The binder covers a surface of peptide methionine sulfoxide reductase MsrA from Geobacter metallireducens that takes in the N-terminal segment, neighbouring strands, and a loop and helical stretch near the C-terminus. It is an 83-residue minibinder that presents a five-stranded sheet to this surface.

Target sequence: MDETPELEKATFGAGCFWHVEAEFRRVSGVVATHAGYMGGWKDHPTYEEVCSKETGHAEVVEVVYDPARVSYDELLRIFWTIHDPTQLNRQGPDIGTNYRSVIFFHTPEQEQAARLSMEKEGGSGRYSRPIVTEIASASAFWWAEEYHQQYLEKRGGGSCNW

Starting binder: MTEIFIARDETSIEVIVETDDAETFFYYNKETGLFTVRYVSDEVDFQETYTEEEFIAKYVEGKVAKDAEEALEILMELVEEAQ

All structures and effects on binding described here are computed, not measured. Each variant mutates the incumbent, the best binder so far.

## Variant 1

In F5->Y/Y28->F, the original F5 rests on target P5, L7 and V31, while Y28 makes no lasting contact. This binder is predicted to bind about as tightly as the starting design, which remains the incumbent. Y5 touches the same three residues, suggesting that either ring suits this nonpolar patch.

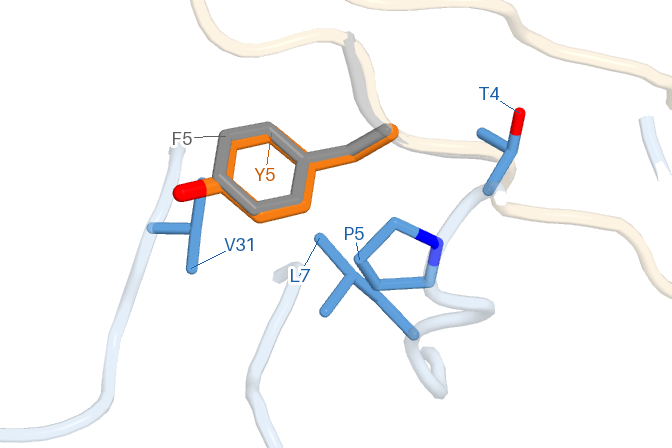
F5->Y (old side chain gray, new orange) beside target T4, P5, L7 and V31 (blue). Each close-up shows one of several predicted models, with close polar atoms joined by dashes; the text counts only contacts that most of the models share.

## Variant 2

I6->E/Y27->W/E31->L replaces residues lying against target T4 and E6, W143, and A140, respectively. The predicted effect on binding is strongly detrimental. No reliable pose emerges, so contacts cannot explain the loss, although a glutamate beside target E6 might be repelled.

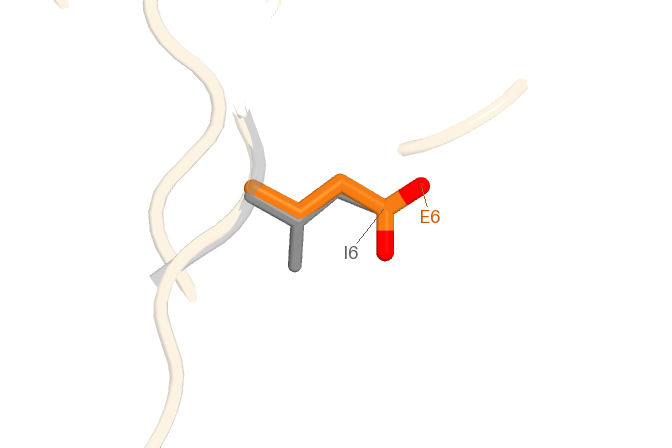
I6->E, with the old binder laid onto the new pose and no target residue near enough to draw.

## Variant 3

F5->Y/Q47->L pairs the tyrosine with a change in strand 5, where Q47 touches target E146 and hydrogen-bonds to the A144 backbone. Adding these mutations should make binding tighter, and the variant becomes the incumbent. L47 trades the hydrogen bond for packing against target W143, E146 and Q149. Since Y5 adds no contacts and was part of a neutral pair earlier, leucine against the tryptophan is the likelier cause.

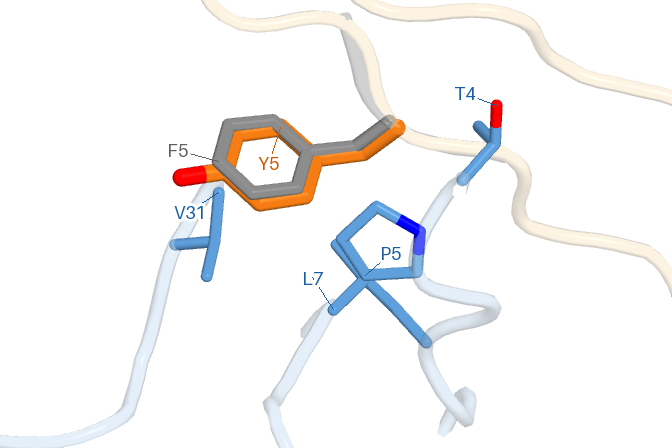
F5->Y with target T4, P5, L7 and V31.

## Variant 4

Y5->F/R8->A/V40->H alters the ring on the nonpolar patch, an arginine salt-bridged to target E6, and a valine grazing target Q150. The modelled complex probably forms less readily. F5 misses target V31 and the salt bridge disappears, losses that a new contact between H40 and target K154 may not offset.

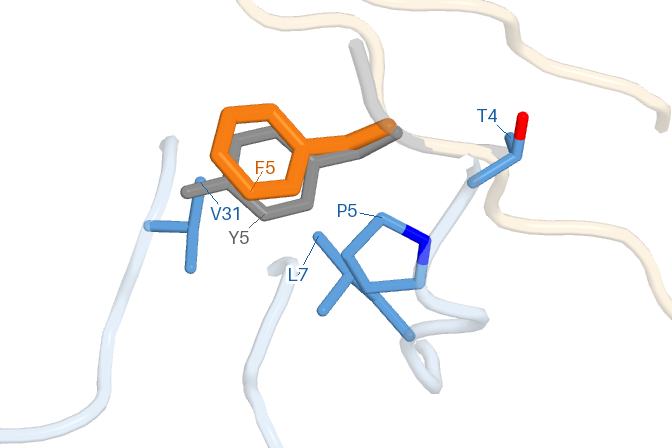
Y5->F with target T4, P5, L7 and V31.

## Variant 5

Y5->I/R38->H replaces the same ring and a strand 4 arginine that lies on target W143 and Q149 and hydrogen-bonds to Q150. Computationally, this binder probably compares unfavorably with the incumbent. I5 retains only target L7, and H38 lacks the hydrogen bond; both side chains may be too short.

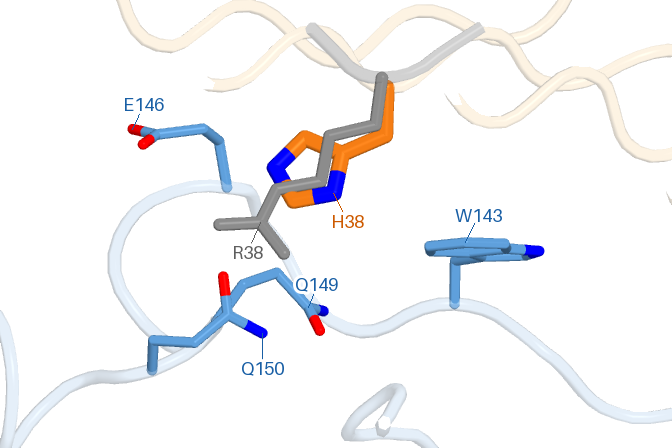
R38->H with target W143, E146, Q149 and Q150.

## Variant 6

Before E18->I/E31->L/D45->K, E18 grazes target V31, E31 touches target A140, and D45 salt-bridges target K154 while sitting near the like-charged E146. Placed in the incumbent, the mutations shift predicted binding favorably and are carried forward. I18 has no stable contact, L31 covers target S139 and A140, and K45 lies along target E146 and K154. Binder R38 gains a salt bridge to E146, so relief of acidic crowding plausibly contributes, though no mutation is isolated.

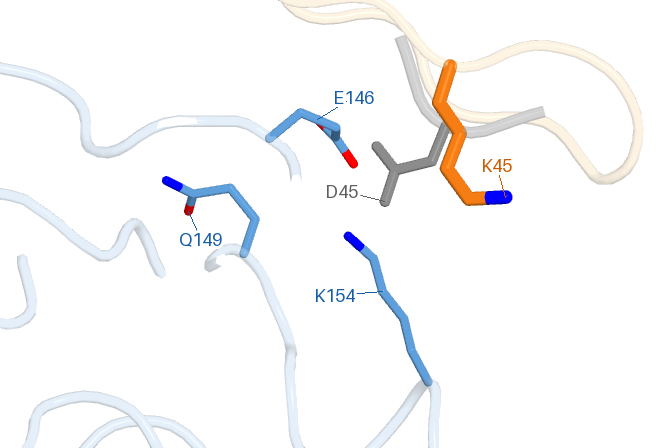
D45->K with target E146, Q149 and K154.

## Variant 7

F25->E/T32->E introduces acids where F25 meets target H34 and T32 meets target W142. This binder is expected to bind far less tightly. Both contacts survive, and E25 even hydrogen-bonds to H34, but binder Y27 and N29 lose target F141. Extra negative charge may disturb the fit, although the local contacts do not explain so large a loss.

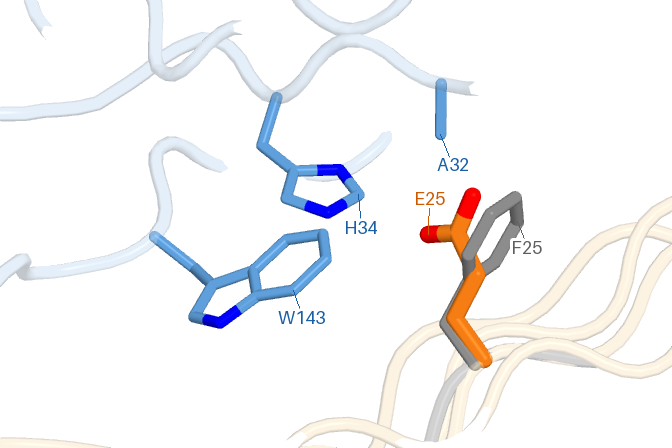
F25->E with target A32, H34 and W143.

## Variant 8

D9->Q/F25->A/K45->Y changes a hydrogen-bond partner of target H106, the ring on target H34, and the lysine along target E146 and K154. The computed effect is neutral, and the incumbent stays. Q9 touches target K9 and H106, Y45 keeps the lysine's partners, and A25 scarcely reaches the target. The ring at position 25 thus seems dispensable, unless the other mutations compensate.

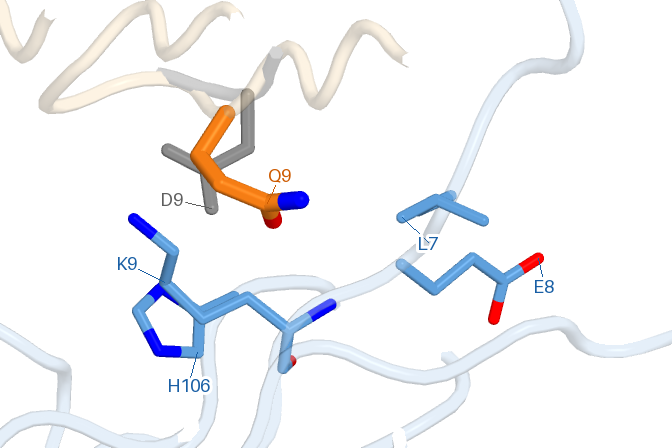
D9->Q with target L7, E8, K9 and H106.

## Variant 9

In I6->M/R8->N/Y27->E, the outgoing I6 touches target T4 and E6, R8 salt-bridges that glutamate, and Y27 rests on target F141 and W143. The mutations should leave predicted binding about the same, and are not retained. M6 keeps its backbone hydrogen bonds to target P5 and L7, while N8 loses the salt bridge. E27 may compensate by pairing with target K9 and hydrogen-bonding to W143.

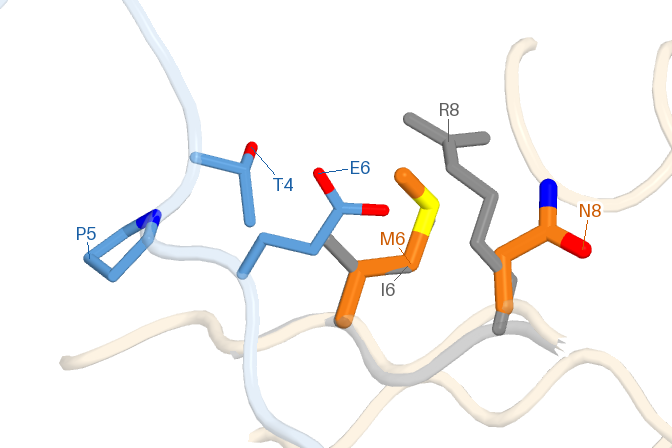
I6->M/R8->N with target T4, P5 and E6.

## Variant 10

E10->D/T11->V/L31->A affects three loop residues: E10 has no regular partner, T11 touches target A138, and L31 covers target S139 and A140. The complex is predicted to form less readily. V11 adds target H106 and D10 stays free, but A31 no longer reaches S139, and binder K45 loses target K154. Reduced packing may be responsible.

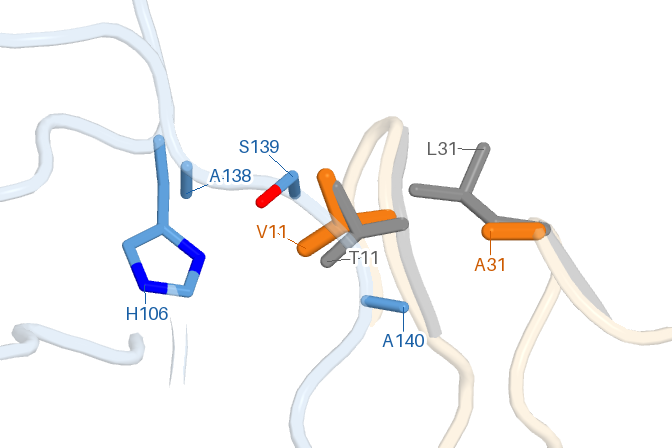
T11->V/L31->A with target H106, A138, S139 and A140.

## Variant 11

D9->T/T32->E/T49->E replaces the aspartate bonded to target H106, the threonine on target W142, and a threonine without a steady partner. Computationally, this binder compares slightly favorably with the incumbent and succeeds it. T9 touches target K9 and H106, E32 stays on W142 despite nearby target D43, and E49 hydrogen-bonds to target H44, perhaps a useful extension of the interface. Tolerance of E32 here points to E25 as the likelier liability in variant 7.

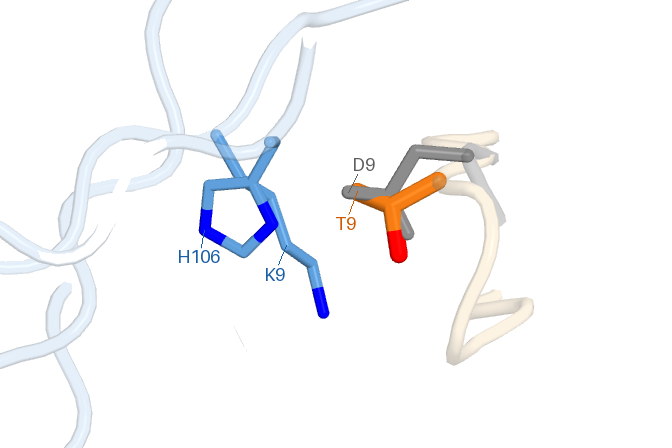
D9->T with target K9 and H106.

## Variant 12

I16->D/Y27->M/K45->A changes residues touching target V64, F141 and W143, and E146 and K154, respectively. Together they shift predicted binding very unfavorably, leaving no dependable pose to inspect. Positions 27 and 45 have accepted other substitutions, so a carboxylate against nonpolar V64 is a reasonable, unproven suspect.

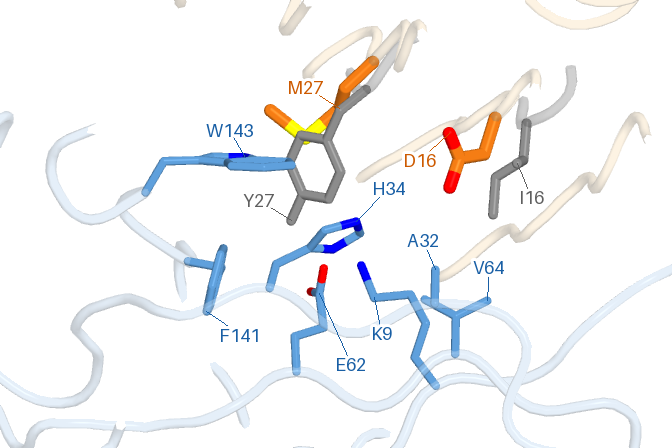
Y27->M/I16->D with target K9, A32, H34, E62, V64, F141 and W143.

## Variant 13

I6->S/E14->D/R38->L replaces the isoleucine on target T4 and E6, a glutamate bonded to target K9 and H34, and the arginine bonded to target E146 and Q150. This binder is predicted to bind much less tightly. S6 keeps only the backbone bonds, D14 holds K9 but loses H34, and L38 packs without polar bonds. The shorter side chains probably surrender too many interactions at once.

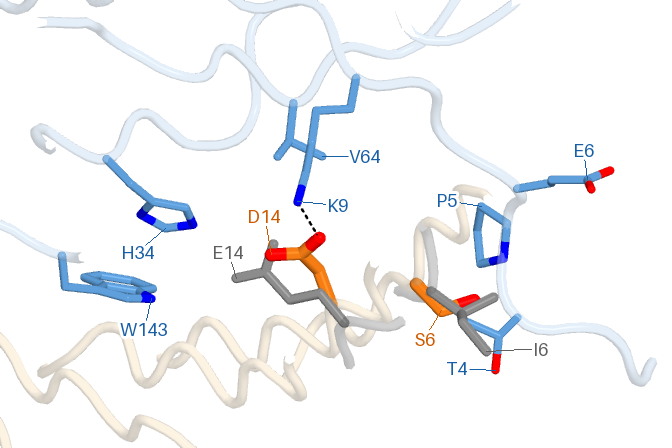
I6->S/E14->D with target residues including T4, E6, K9 and H34.

## Variant 14

K45->D/L47->S alters strand 5, where K45 touches target E146 and K154, and L47 touches target W143 and E146. The modelled effect is slightly detrimental. D45 regains its salt bridge to K154, but S47 leaves W143 and binder R38 loses both W143 and E146. This fits the earlier inferences that leucine packing helps and an acid beside E146 does not.

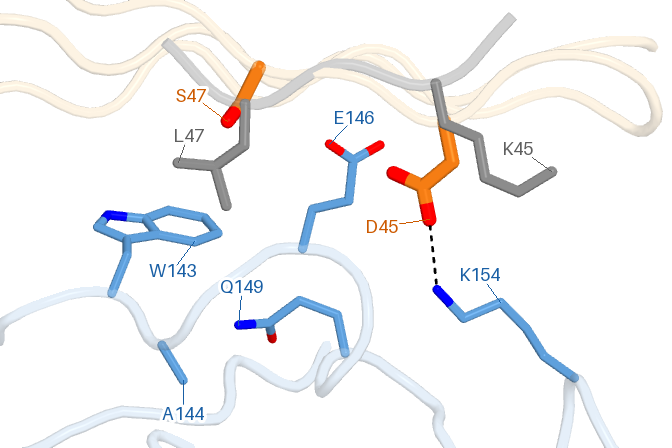
K45->D/L47->S with target W143, A144, E146, Q149 and K154.

## Variant 15

I4->L/S12->Y/L34->N changes residues that only brush the target, at T4 and P5, K9, and H44, respectively. Adding these mutations is expected to make binding far weaker. L4 rests on target T4, N34 remains marginal, and Y12 hydrogen-bonds to the target backbone at S139 and F141. Binder Y27 moves from F141 toward target H34 and E62, so the bulky Y12 may be displacing it; the added contacts alone would not suggest a loss.

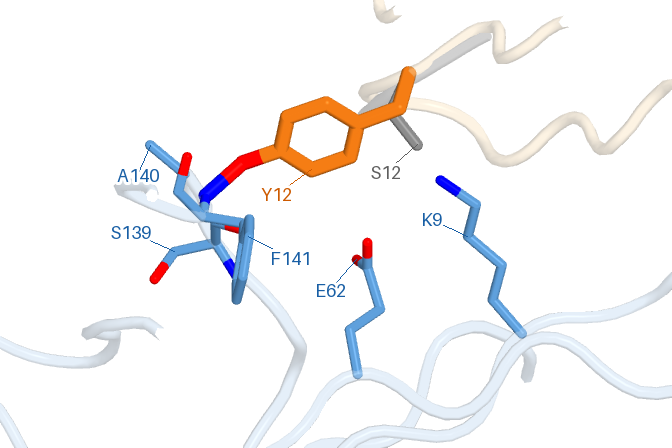
S12->Y with target K9, E62, S139, A140 and F141.

## Variant 16

V44->E/E70->K changes a loop residue and a helix 2 residue, neither in sustained contact with the target. The modelled complex forms slightly more readily, and both mutations are kept. E44 remains free, K70 grazes target D2 and T4, and binder I74 settles on T4. Attraction to the acidic N-terminus may help, though the contacts are thin evidence.

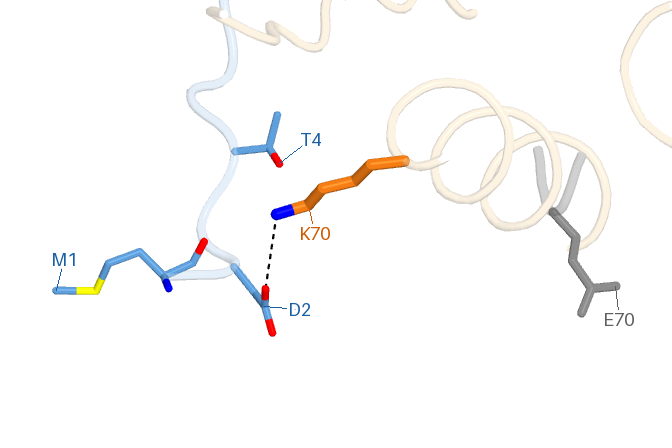
E70->K with target M1, D2 and T4, the old binder laid onto the new pose.

## The resulting interface

Variant 16 is the best design overall, with far better predicted binding than the start. It carries F5->Y/D9->T/E18->I/E31->L/T32->E/V44->E/D45->K/Q47->L/T49->E/E70->K.

Final binder: MTEIYIARTETSIEVIVITDDAETFFYYNKLEGLFTVRYVSDEEKFLEEYTEEEFIAKYVEGKVAKDAEKALEILMELVEEAQ

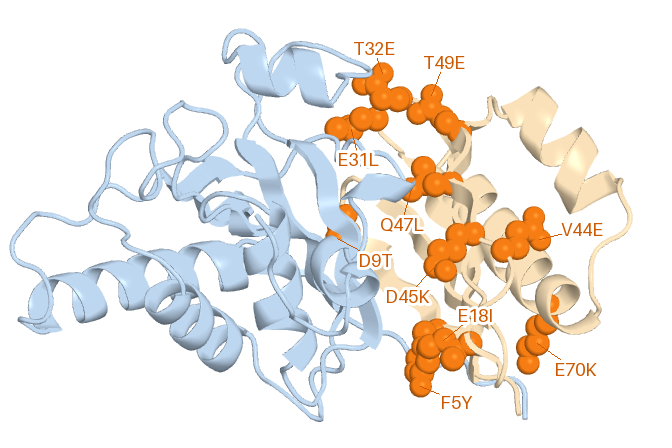
The final complex, with the target pale blue, the binder pale orange, and side chains that differ from the start as orange spheres.

The predictions favor a first strand that pairs with the backbone of target P5 and L7 through binder position 6, with an aromatic ring at position 5. Centrally, they favor a glutamate at 14, long enough to reach both target K9 and H34. Around target W143 and E146, they favor arginine at 38, leucine at 47 and a non-acidic residue such as lysine at 45. Leucine at 31 covers target S139 and A140, while glutamate at 49 and lysine at 70 may add small peripheral gains.

The predictions disfavor variants with acids at binder positions 6, 16 or 25, a bulky ring at 12, or shortened side chains at 14, 31 and 38. Because every variant combines mutations, each of these positional preferences remains an inference.